An arginine on a helix of the target, a KTSC domain-containing protein from Alphaproteobacteria, faces a cluster of glutamates on the starting antibody Fv. Structure prediction supplies every pose and binding outcome here; none has been measured.

Target: MEARIDTKEKWRNTMDRYPVTSSNLAEVGYDPELETLEVQFKSGGVYQYFNVTAVMYERLMSADSLGRYFNKEIKGHYPEAKL

Starting design: VH: QVQLVQSGAEVKKPGSSVKVSCKASGYTFTDLSIHWVRQAPGQGLEWIGYIEPEEGLIEYNQKFKDKATITADESTNTAYMELSSLRSEDTAVYYCARNEDGRLYWGQGTLVTVSS VL: DIQMTQSPSTLSASVGDRVTITCSASSSMFFLHWYQQKPGKAPKLLIYTGDELDSGVPARFSGSGSGTEFTLTISSLQPDDFATYYCHQFYNNKLTFGQGTKVEVK

Folding the sequences together gives this model.
Amino acid sequence: MEARIDTKEKWRNTMDRYPVTSSNLAEVGYDPELETLEVQFKSGGVYQYFNVTAVMYERLMSADSLGRYFNKEIKGHYPEAKL
Amino acid sequence: QVQLVQSGAEVKKPGSSVKVSCKASGYTFTDLSIHWVRQAPGQGLEWIGYIEPEEGLIEYNQKFKDKATITADESTNTAYMELSSLRSEDTAVYYCARNEDGRLYWGQGTLVTVSS
Amino acid sequence: DIQMTQSPSTLSASVGDRVTITCSASSSMFFLHWYQQKPGKAPKLLIYTGDELDSGVPARFSGSGSGTEFTLTISSLQPDDFATYYCHQFYNNKLTFGQGTKVEVK
């Protein structure tokens, strides 16, 4: 199989994301097996946050403000990679 | 101490509109979102939509996007919901509720009766 | 969207009975809440997910469950407990309610 390396990395490095209502966050996705949160910001950047448990993900999605919760509880508290 | 006080009951004719108010006190109005929920006689609770006043975010249940308009006035700490093109099936008690990290605390409700 | 179905829709009980109400969700979830509503009154929060009782709620109320199945239990029904009970979730700025369970005098 000679799929492009970009295609293989795209499949591994991306997940399905869904729109959210937030002044800062555009889309959020979560992979419970990898414990990885993926966030597309309205500024355009896409980041993955590792070791984010399913409970933490549900707390984010149940917060009054996703953006404020993300900045307070997730940003800077988990290993991250920019995509 | 924390309170949501809604405007009084309304009797309206079909085709008209109504604007229900929800005045907040005892907390910083812009800190929490305000949700609107209706309950038709003998029925369950239906979510209409919400406003988050600090960021100005507004969303509607798609069932109500052409029926309801939600606004807020920060100078009076008051949220509003306007219902347009009223029909008899819009007869219900309309509640506002503040959302505190997934916990809802409700106003007293406003009965809107639509009859000819 | 998430659908929540309560069982039973109506429950007839006597003071002193143990009452159990179930809420089944269409998707797995962590945070499910219970509200009590009496005729002519706004819903009142009883249980915040993780079985935390709201302030002033009597200890005879308890919540349990996980994933897609949750229960509200009243260990010994009191006259003040005849009401309608709703399960509820808040998720991605959206509210979802079960259809309600009316607990009435047998």
């Amino acid at each position: 199989m000679e799929a492009r390396i970009d295609t293989k990395e795209k499949w591994r490095n991306t997940m399905d994301r869904y729109p959210v209502t937030s002044s800062n966050l555009a889309e959020v996705g979560y992979d419970p097996e990898l414990e990885t949160l993926e966030v597309q910001f309205k500024s355009g950047g896409v980041y993955q946050y590792f070791n984010v448990t399913a409970v933490m993900y549900e707390r984010l999605m149940s917060a009054d403000s996703l953006g404020r919760y993300f900045n307070k509880e997730i940003k800077g508290h988990y290993p991250e990679a920019k995509l | 101490q924390v309170q949501l006080v809604q405007s009084g009951a309304e009797v309206k004719k079909p085709g008209s509109s109504v604007k229900v108010s929800c005045k907040a006190s005892g907390y910083t109005f812009t800190d929490l979102s305000i949700h609107w929920v209706r309950q038709a006689p003998g029925q369950g609770l239906e979510w209409i939509g919400y406003i988050e006043p600090e960021e100005g975010l507004i969303e509607y249940n798609q069932k109500f996007k052409d029926k309801a308009t939600i606004t807020a006035d920060e100078s009076t700490n008051t949220a509003y919901m306007e219902l347009s093109s009223l029909r008899s099936e819009d007869t219900a008690v309309y509640y506002c509720a503040r959302n505190e990290d997934g916990r809802l605390y409700w106003g007293q409700g406003t009965l809107v009766t639509v009859s000819s | 969207d998430i659908q929540m179905t309560q069982s039973p829709s109506t429950l007839s009980a006597s003071v002193g009975d143990r009452v159990t109400i179930t809420c089944s969700a269409s998707s797995s979830m962590f945070f499910l809440h219970w509200y009590q509503q009496k005729p002519g009154k706004a819903p009142k929060l009883l249980i915040y997910t993780g079985d935390e009782l709201d302030s002033g709620v009597p200890a005879r109320f308890s919540g349990s469950g996980s994933g897609t199945e949750f229960t509200l239990t009243i260990s010994s029904l009191q006259p003040d407990d005849f009401a309608t009970y709703y399960c509820h979730q808040f998720y991605n700025n959206k509210l979802t309610f079960g259809q309600g369970t009316k607990v009435e005098v047998k």

Heavy- and light-chain residues carry the prefixes H: and L: and are numbered sequentially along each chain; target residues have no prefix. The heavy chain meets that arginine, Arg68, along with loop residues Asp64 and Thr21 to Ser23. The light chain covers the helical stretch from Val55 to Ser62. Each trial is compared with the working design, the best so far.

## Trial 1

H:L57E + L:N92L replaces a CDR-H2 leucine resting on Ser22 and a CDR-L3 asparagine that touches Val20 and pairs backbones with Met61. The pair is predicted to impair binding and is dropped. No reliable pose emerges. Added charge at a packing position or lost polarity beside the target backbone could be responsible.

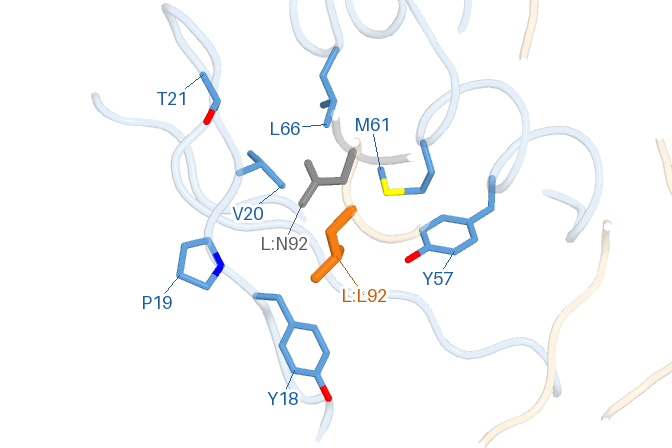
L:N92L near Val20, Thr21 and Met61, with the old side chain gray, the new one orange and target residues blue. These views use one predicted model apiece and draw its polar contacts as dashes; some don't hold up in repeat predictions, and the text doesn't count them.

## Trial 2

In H:E52G + L:S28V, the CDR-H2 glutamate forms a salt bridge with Arg68 but lies near the like-charged Asp64, while the CDR-L1 serine has no lasting contact. Predicted binding is essentially unchanged, and the starting design stays. Neither new residue engages the target; H:Glu54 gains a hydrogen bond to Ser65 and H:Glu55 loses one to Ser23. Relief of repulsion may offset the lost salt bridge.

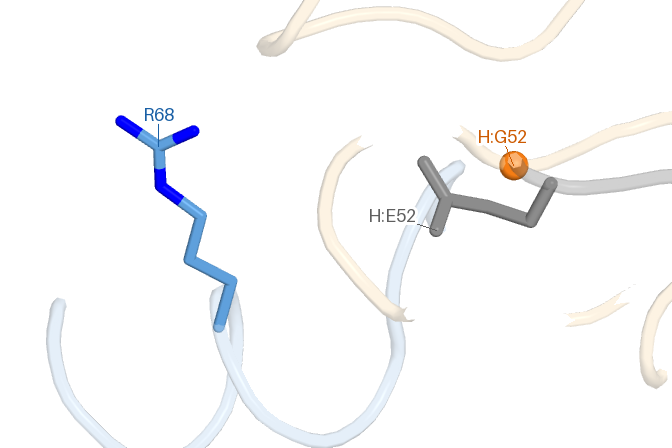
H:E52G beside Arg68.

## Trial 3

H:S33M + L:F31L alters a CDR-H1 serine hydrogen-bonded to Asp64 and a CDR-L1 phenylalanine lying against Glu58 and Arg59. The variant is predicted to impair binding and is set aside. Its placement is uncertain. Methionine lacks the serine hydroxyl and may crowd Asp64, though the leucine could also contribute.

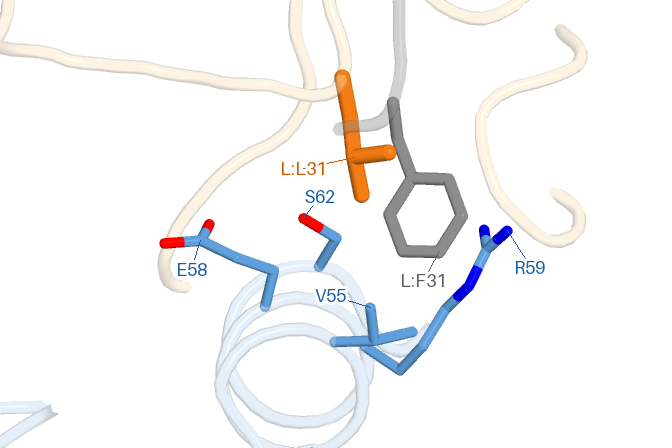
L:F31L with Val55, Glu58, Arg59 and Ser62.

## Trial 4

H:G102F + L:F31L changes a CDR-H3 glycine that only grazes Ser62, together with the same phenylalanine over Glu58 and Arg59. This combination is predicted to improve binding greatly and becomes the working design.

H:Phe102 lies against Arg59, Ser62, Ala63 and Tyr69. L:Leu31 retains the old packing and adds a backbone hydrogen bond to Glu58, while H:Asn99 gains a bond to the Ser62 backbone. The new ring plausibly fills space that glycine leaves empty, although neither mutation is tested alone. Leucine's acceptability here points to methionine as the problem in trial 3.

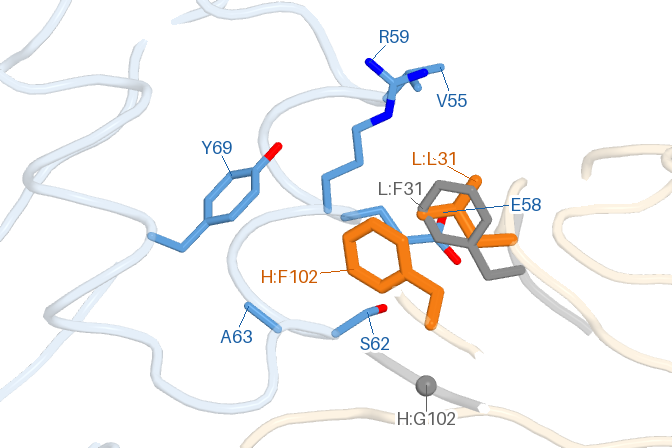
L:F31L + H:G102F among Glu58, Arg59, Ser62, Ala63 and Tyr69.

## Trial 5

H:E55D + H:L57Q modifies neighboring CDR-H2 residues: the glutamate packs and hydrogen-bonds with Ser23, and the leucine covers Ser22. A large impairment of binding is predicted, so neither is kept. No dependable pose is found. Aspartate may fall short of Ser23, and glutamine makes a nonpolar contact polar.

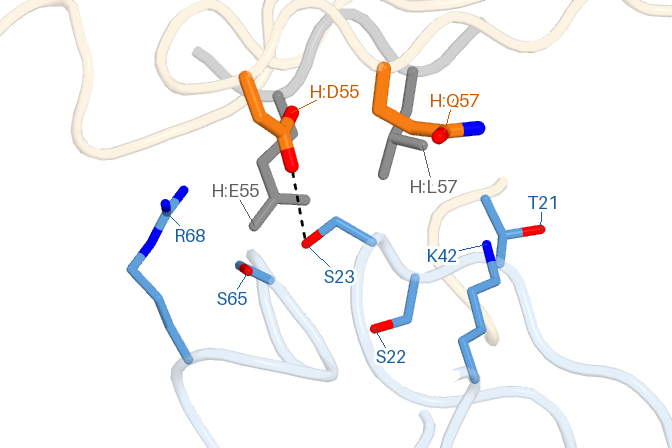
H:E55D + H:L57Q near Ser22, Ser23, Ser65 and Arg68.

## Trial 6

H:E55T + H:F102Q exchanges the glutamate at Ser23 and the ring against Arg59, Ser62, Ala63 and Tyr69. These mutations are predicted to impair binding and are discarded.

H:Thr55 touches Ser23 without a hydrogen bond, and H:Gln102 trades the ring's packing for a bond to the Ser62 backbone. H:Asn99 and L:Phe90 lose their bonds to Ser62, and H:Ser33 loses one to Asp64. The new polar contact apparently cannot make up for these losses.

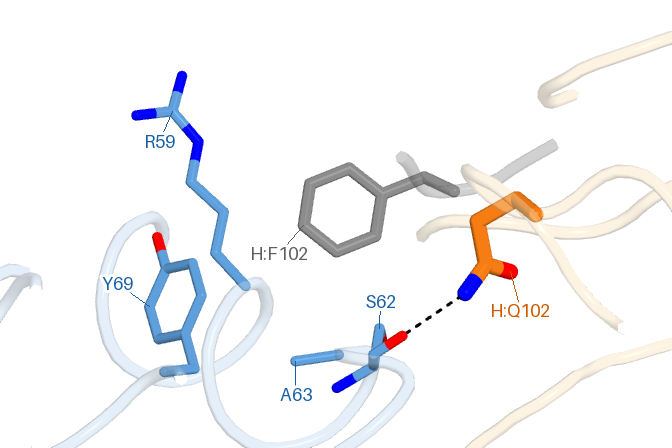
H:F102Q facing Arg59, Ser62, Ala63 and Tyr69.

## Trial 7

H:S33T + H:N99D changes the serine bonded to Asp64 and a CDR-H3 asparagine that touches Asp64 and bonds to the Ser62 backbone. The result is predicted to impair binding severely, leaving the working design in place. The complex has no trustworthy pose. Aspartate cannot donate the amide's hydrogen bond and may repel Asp64; threonine's extra methyl could add crowding.

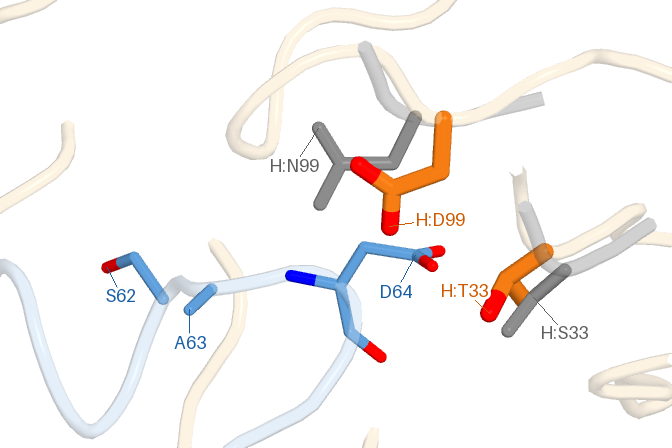
H:S33T + H:N99D by Ser62, Ala63 and Asp64, laid onto the earlier design's pose.

## Trial 8

H:L57K + L:L31I replaces the leucine on Ser22 and the leucine against Glu58 and Arg59. Predicted binding is greatly impaired, and the pair is rejected.

L:Ile31 keeps the leucine's contacts, whereas H:Lys57 shifts to Thr21. L:Asn93 loses its bond to the Thr21 backbone, and H:Phe102 leaves Ala63. Lysine may unsettle the fit along this loop, but an effect of isoleucine is not excluded.

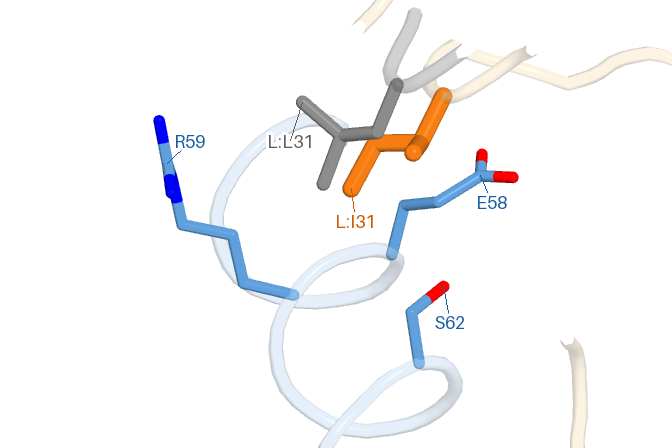
L:L31I against Glu58, Arg59 and Ser62.

## Trial 9

L:N92K + L:N93Q lengthens two CDR-L3 asparagines. Both hydrogen-bond to the Thr21 backbone, and L:Asn92 also engages Pro19, Val20 and Met61. The change is predicted to impair binding and is not retained.

L:Lys92 holds only Met61, while L:Gln93 turns to the Ala63 and Asp64 backbone. L:Tyr91 gains contact with Glu58, but the heavy chain loses interactions with Ser22, Asp64 and Arg68. Short amides seem better matched to the loop backbone around Thr21.

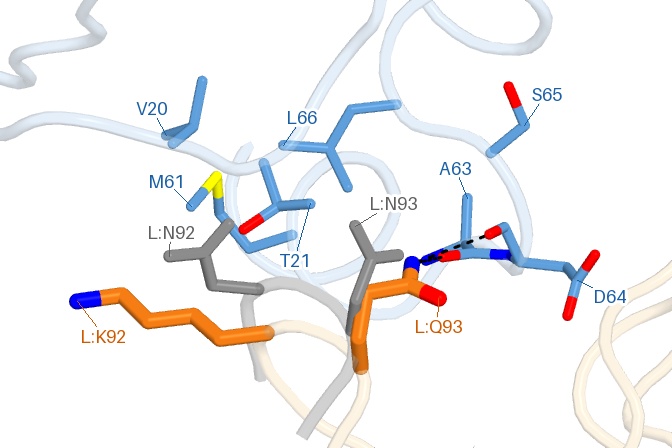
L:N92K + L:N93Q near Val20, Thr21, Met61, Ala63 and Asp64.

## Trial 10

H:D31E + H:F102G extends a CDR-H1 aspartate whose backbone bonds to Arg68 and removes the ring lying on Arg59, Ser62, Ala63 and Tyr69. Impaired binding is predicted, so the working design stands.

H:Glu31 preserves the backbone bond and H:Glu55 gains a bond to Ser65, but H:Gly102 merely brushes Ser62. Lost ring packing is the likeliest cause, consistent with trials 4 and 6.

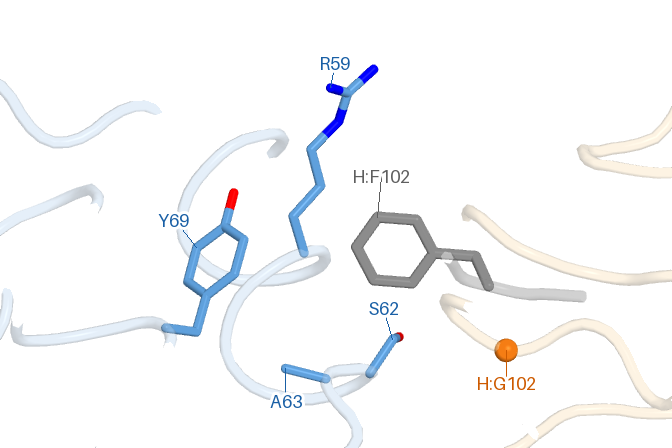
H:F102G opposite Arg59, Ser62, Ala63 and Tyr69.

## Trial 11

H:S33R + H:L57R puts arginine in place of both the serine at Asp64 and the leucine at Ser22. This is predicted to impair binding sharply and is abandoned. The pose is unresolved. Although arginine could in principle pair with Asp64, its bulk may not fit where serine sits, and added positive charge may weaken the attraction to Arg68.

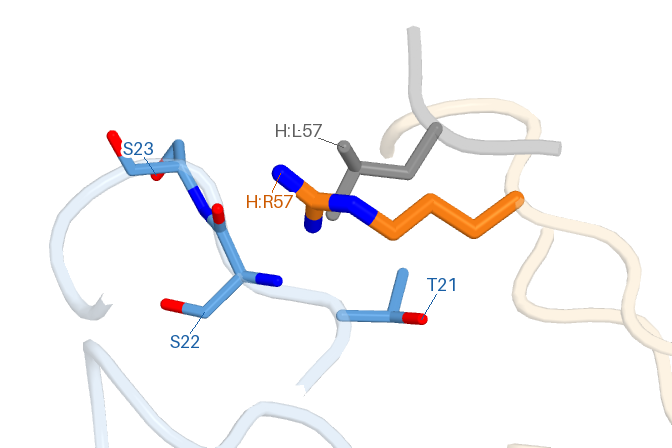
H:L57R beside Thr21, Ser22 and Ser23.

## Trial 12

H:E54Y + H:L57N substitutes a CDR-H2 glutamate salt-bridged to Arg68 and the leucine on Ser22. The prediction is that binding is impaired, and neither mutation is carried forward.

H:Tyr54 rests against Arg68, H:Asn57 moves to Thr21, and H:Phe102 loses Ala63. Aromatic packing may be a poor replacement for charge pairing, though the departure from Ser22 could matter as much.

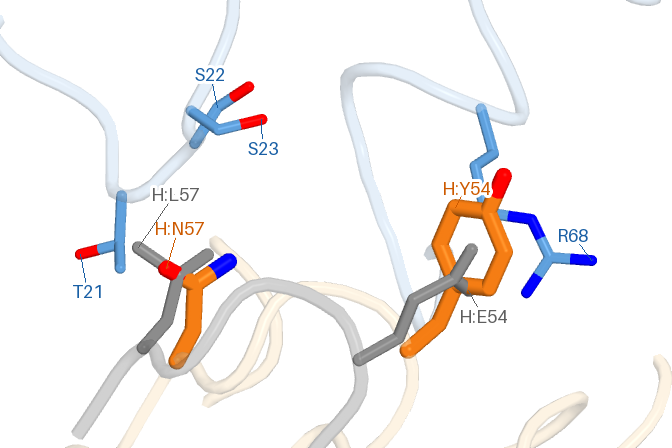
H:E54Y + H:L57N with Thr21, Ser22, Ser23 and Arg68.

## Trial 13

H:N99H + L:M29R changes the asparagine between Ser62 and Asp64 and a CDR-L1 methionine in marginal contact with Glu58. Together they are predicted to impair binding markedly and are dropped. No firm pose results. Histidine may be too large or wrongly oriented to reproduce the asparagine's bond, and arginine's role remains unclear.

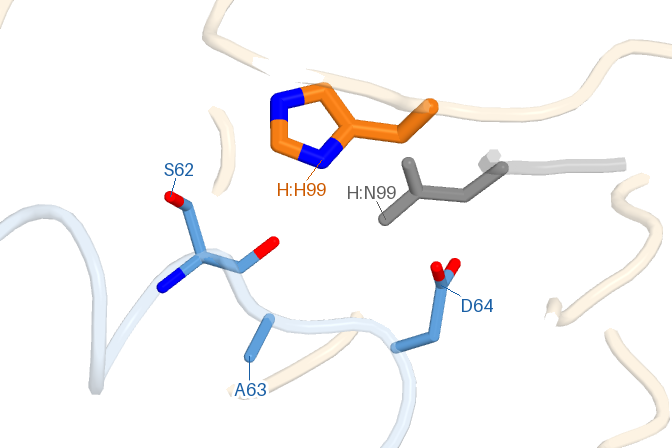
H:N99H near Ser62, Ala63 and Asp64.

## Trial 14

H:L57I + L:L31P alters the leucine on Ser22 and the leucine that packs against Glu58 and Arg59 and bonds to Glu58 through its backbone. Binding is predicted to be heavily impaired, so the working design is unchanged. The variant cannot be placed with confidence. Proline lacks a backbone NH and may distort CDR-L1, while isoleucine's different branching may fit Ser22 less well.

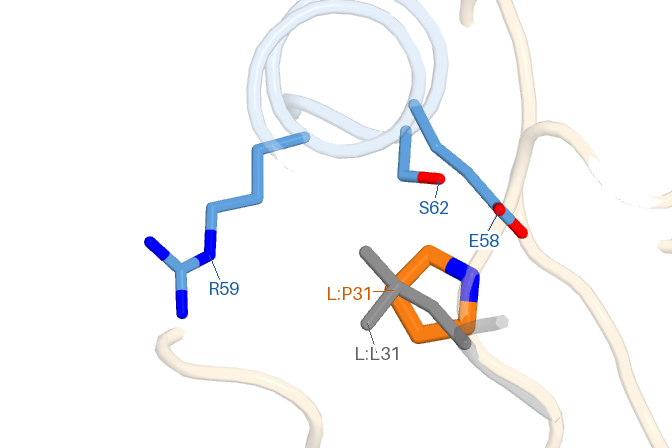
L:L31P by Glu58, Arg59 and Ser62, laid onto the earlier design's pose.

## Trial 15

L:M29E + L:F90H replaces the methionine skimming Glu58 and a CDR-L3 phenylalanine that covers Ser62 and bonds to it through the backbone. The pair is predicted to impair binding greatly and is discarded.

L:Glu29 only grazes Tyr57 and Glu58. L:His90 keeps the backbone bond and adds another to Ser62 but gives up the packing, and H:Phe102 loses Ala63. Reduced nonpolar cover or repulsion from Glu58 could explain the loss.

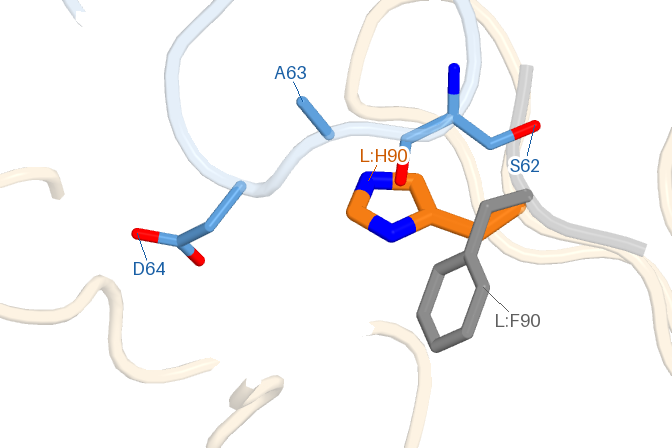
L:F90H with Ser62, Ala63 and Asp64.

## Trial 16

L:L31I + L:F90L swaps the leucine at Glu58 and Arg59 and the phenylalanine at Ser62 for other nonpolar residues. This variant is predicted to impair binding and is not adopted.

L:Leu90 retains the Ser62 contacts. L:Ile31 still packs but lacks the backbone bond to Glu58, and H:Asn99 loses its bond to Ser62. Side-chain shape, as well as hydrophobicity, probably matters along this helix.

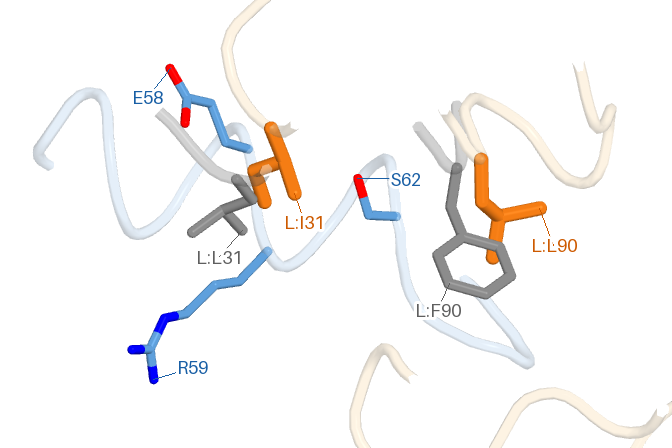
L:L31I + L:F90L against Glu58, Arg59 and Ser62.

## Trial 17

H:L32H + L:M29I changes a CDR-H1 leucine resting on Asp64 and the methionine at the edge of Glu58. A large improvement in binding is predicted, and both mutations enter the working design.

H:His32 keeps the packing and adds a hydrogen bond to Asp64, while L:Ile29 remains peripheral. H:Ser33 redirects a bond to the Asp64 backbone and, like H:Glu52, now packs against that residue. H:Glu55 loses packing on Ser23, as does H:Phe102 on Ala63. A polar partner for the carboxylate is the likeliest benefit, although isoleucine may help by shaping its loop.

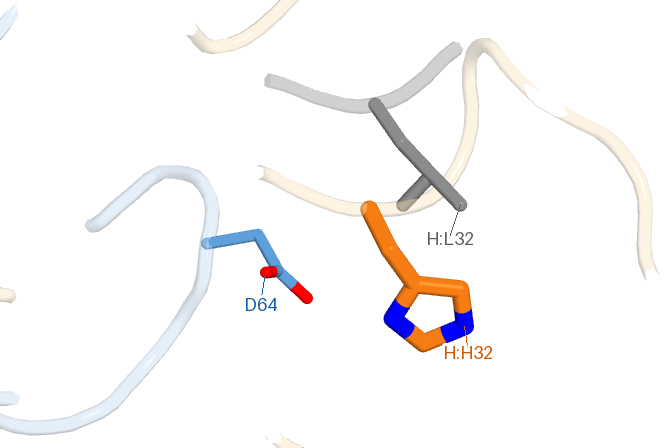
H:L32H beside Asp64.

## Final design

The best design overall comes from trial 17 and carries H:L32H + H:G102F + L:M29I + L:F31L. It has a confidently modelled interface and is predicted to bind far better than the start.

Final design: VH: QVQLVQSGAEVKKPGSSVKVSCKASGYTFTDHSIHWVRQAPGQGLEWIGYIEPEEGLIEYNQKFKDKATITADESTNTAYMELSSLRSEDTAVYYCARNEDFRLYWGQGTLVTVSS VL: DIQMTQSPSTLSASVGDRVTITCSASSSIFLLHWYQQKPGKAPKLLIYTGDELDSGVPARFSGSGSGTEFTLTISSLQPDDFATYYCHQFYNNKLTFGQGTKVEVK

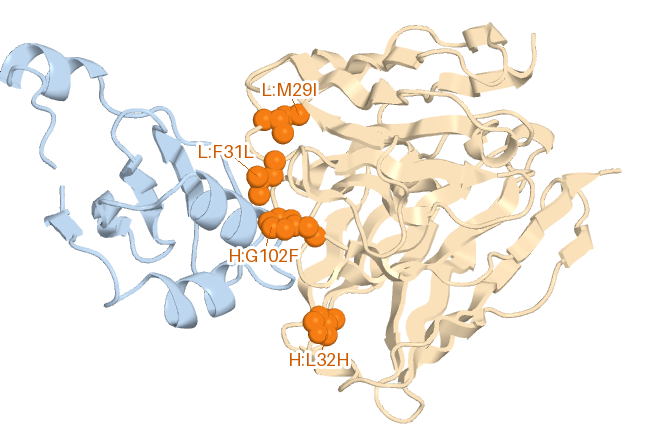
The whole final complex, with the target pale blue, the binder pale orange and side chains that differ from the start as orange spheres.

## What the target wants

Because mutations come in pairs, preferences at single positions are inferences. Around Asp64 and the Ser62 backbone, the predictions favor compact hydrogen-bonding residues: histidine at H:32, serine at H:33 and asparagine at H:99. Along the helix from Glu58 to Ser62, they favor nonpolar cover from phenylalanine at H:102 and L:90 and leucine at L:31, supported in the final model by L:Phe30 and L:Tyr91 and by a salt bridge from H:Asp101 to Arg59.

Toward Arg68 and Ser23, they favor glutamates at H:54 and H:55, while H:Glu52 appears dispensable. The loop around Thr21 suits short amides at L:92 and L:93 and leucine at H:57, where every replacement tried belongs to a variant with weaker predicted binding.

The predictions disfavor enlarging H:33, placing acids at H:99 or L:29 near the target's carboxylates, putting proline or isoleucine at L:31, and trading the phenylalanine packing over Ser62 for an extra hydrogen bond.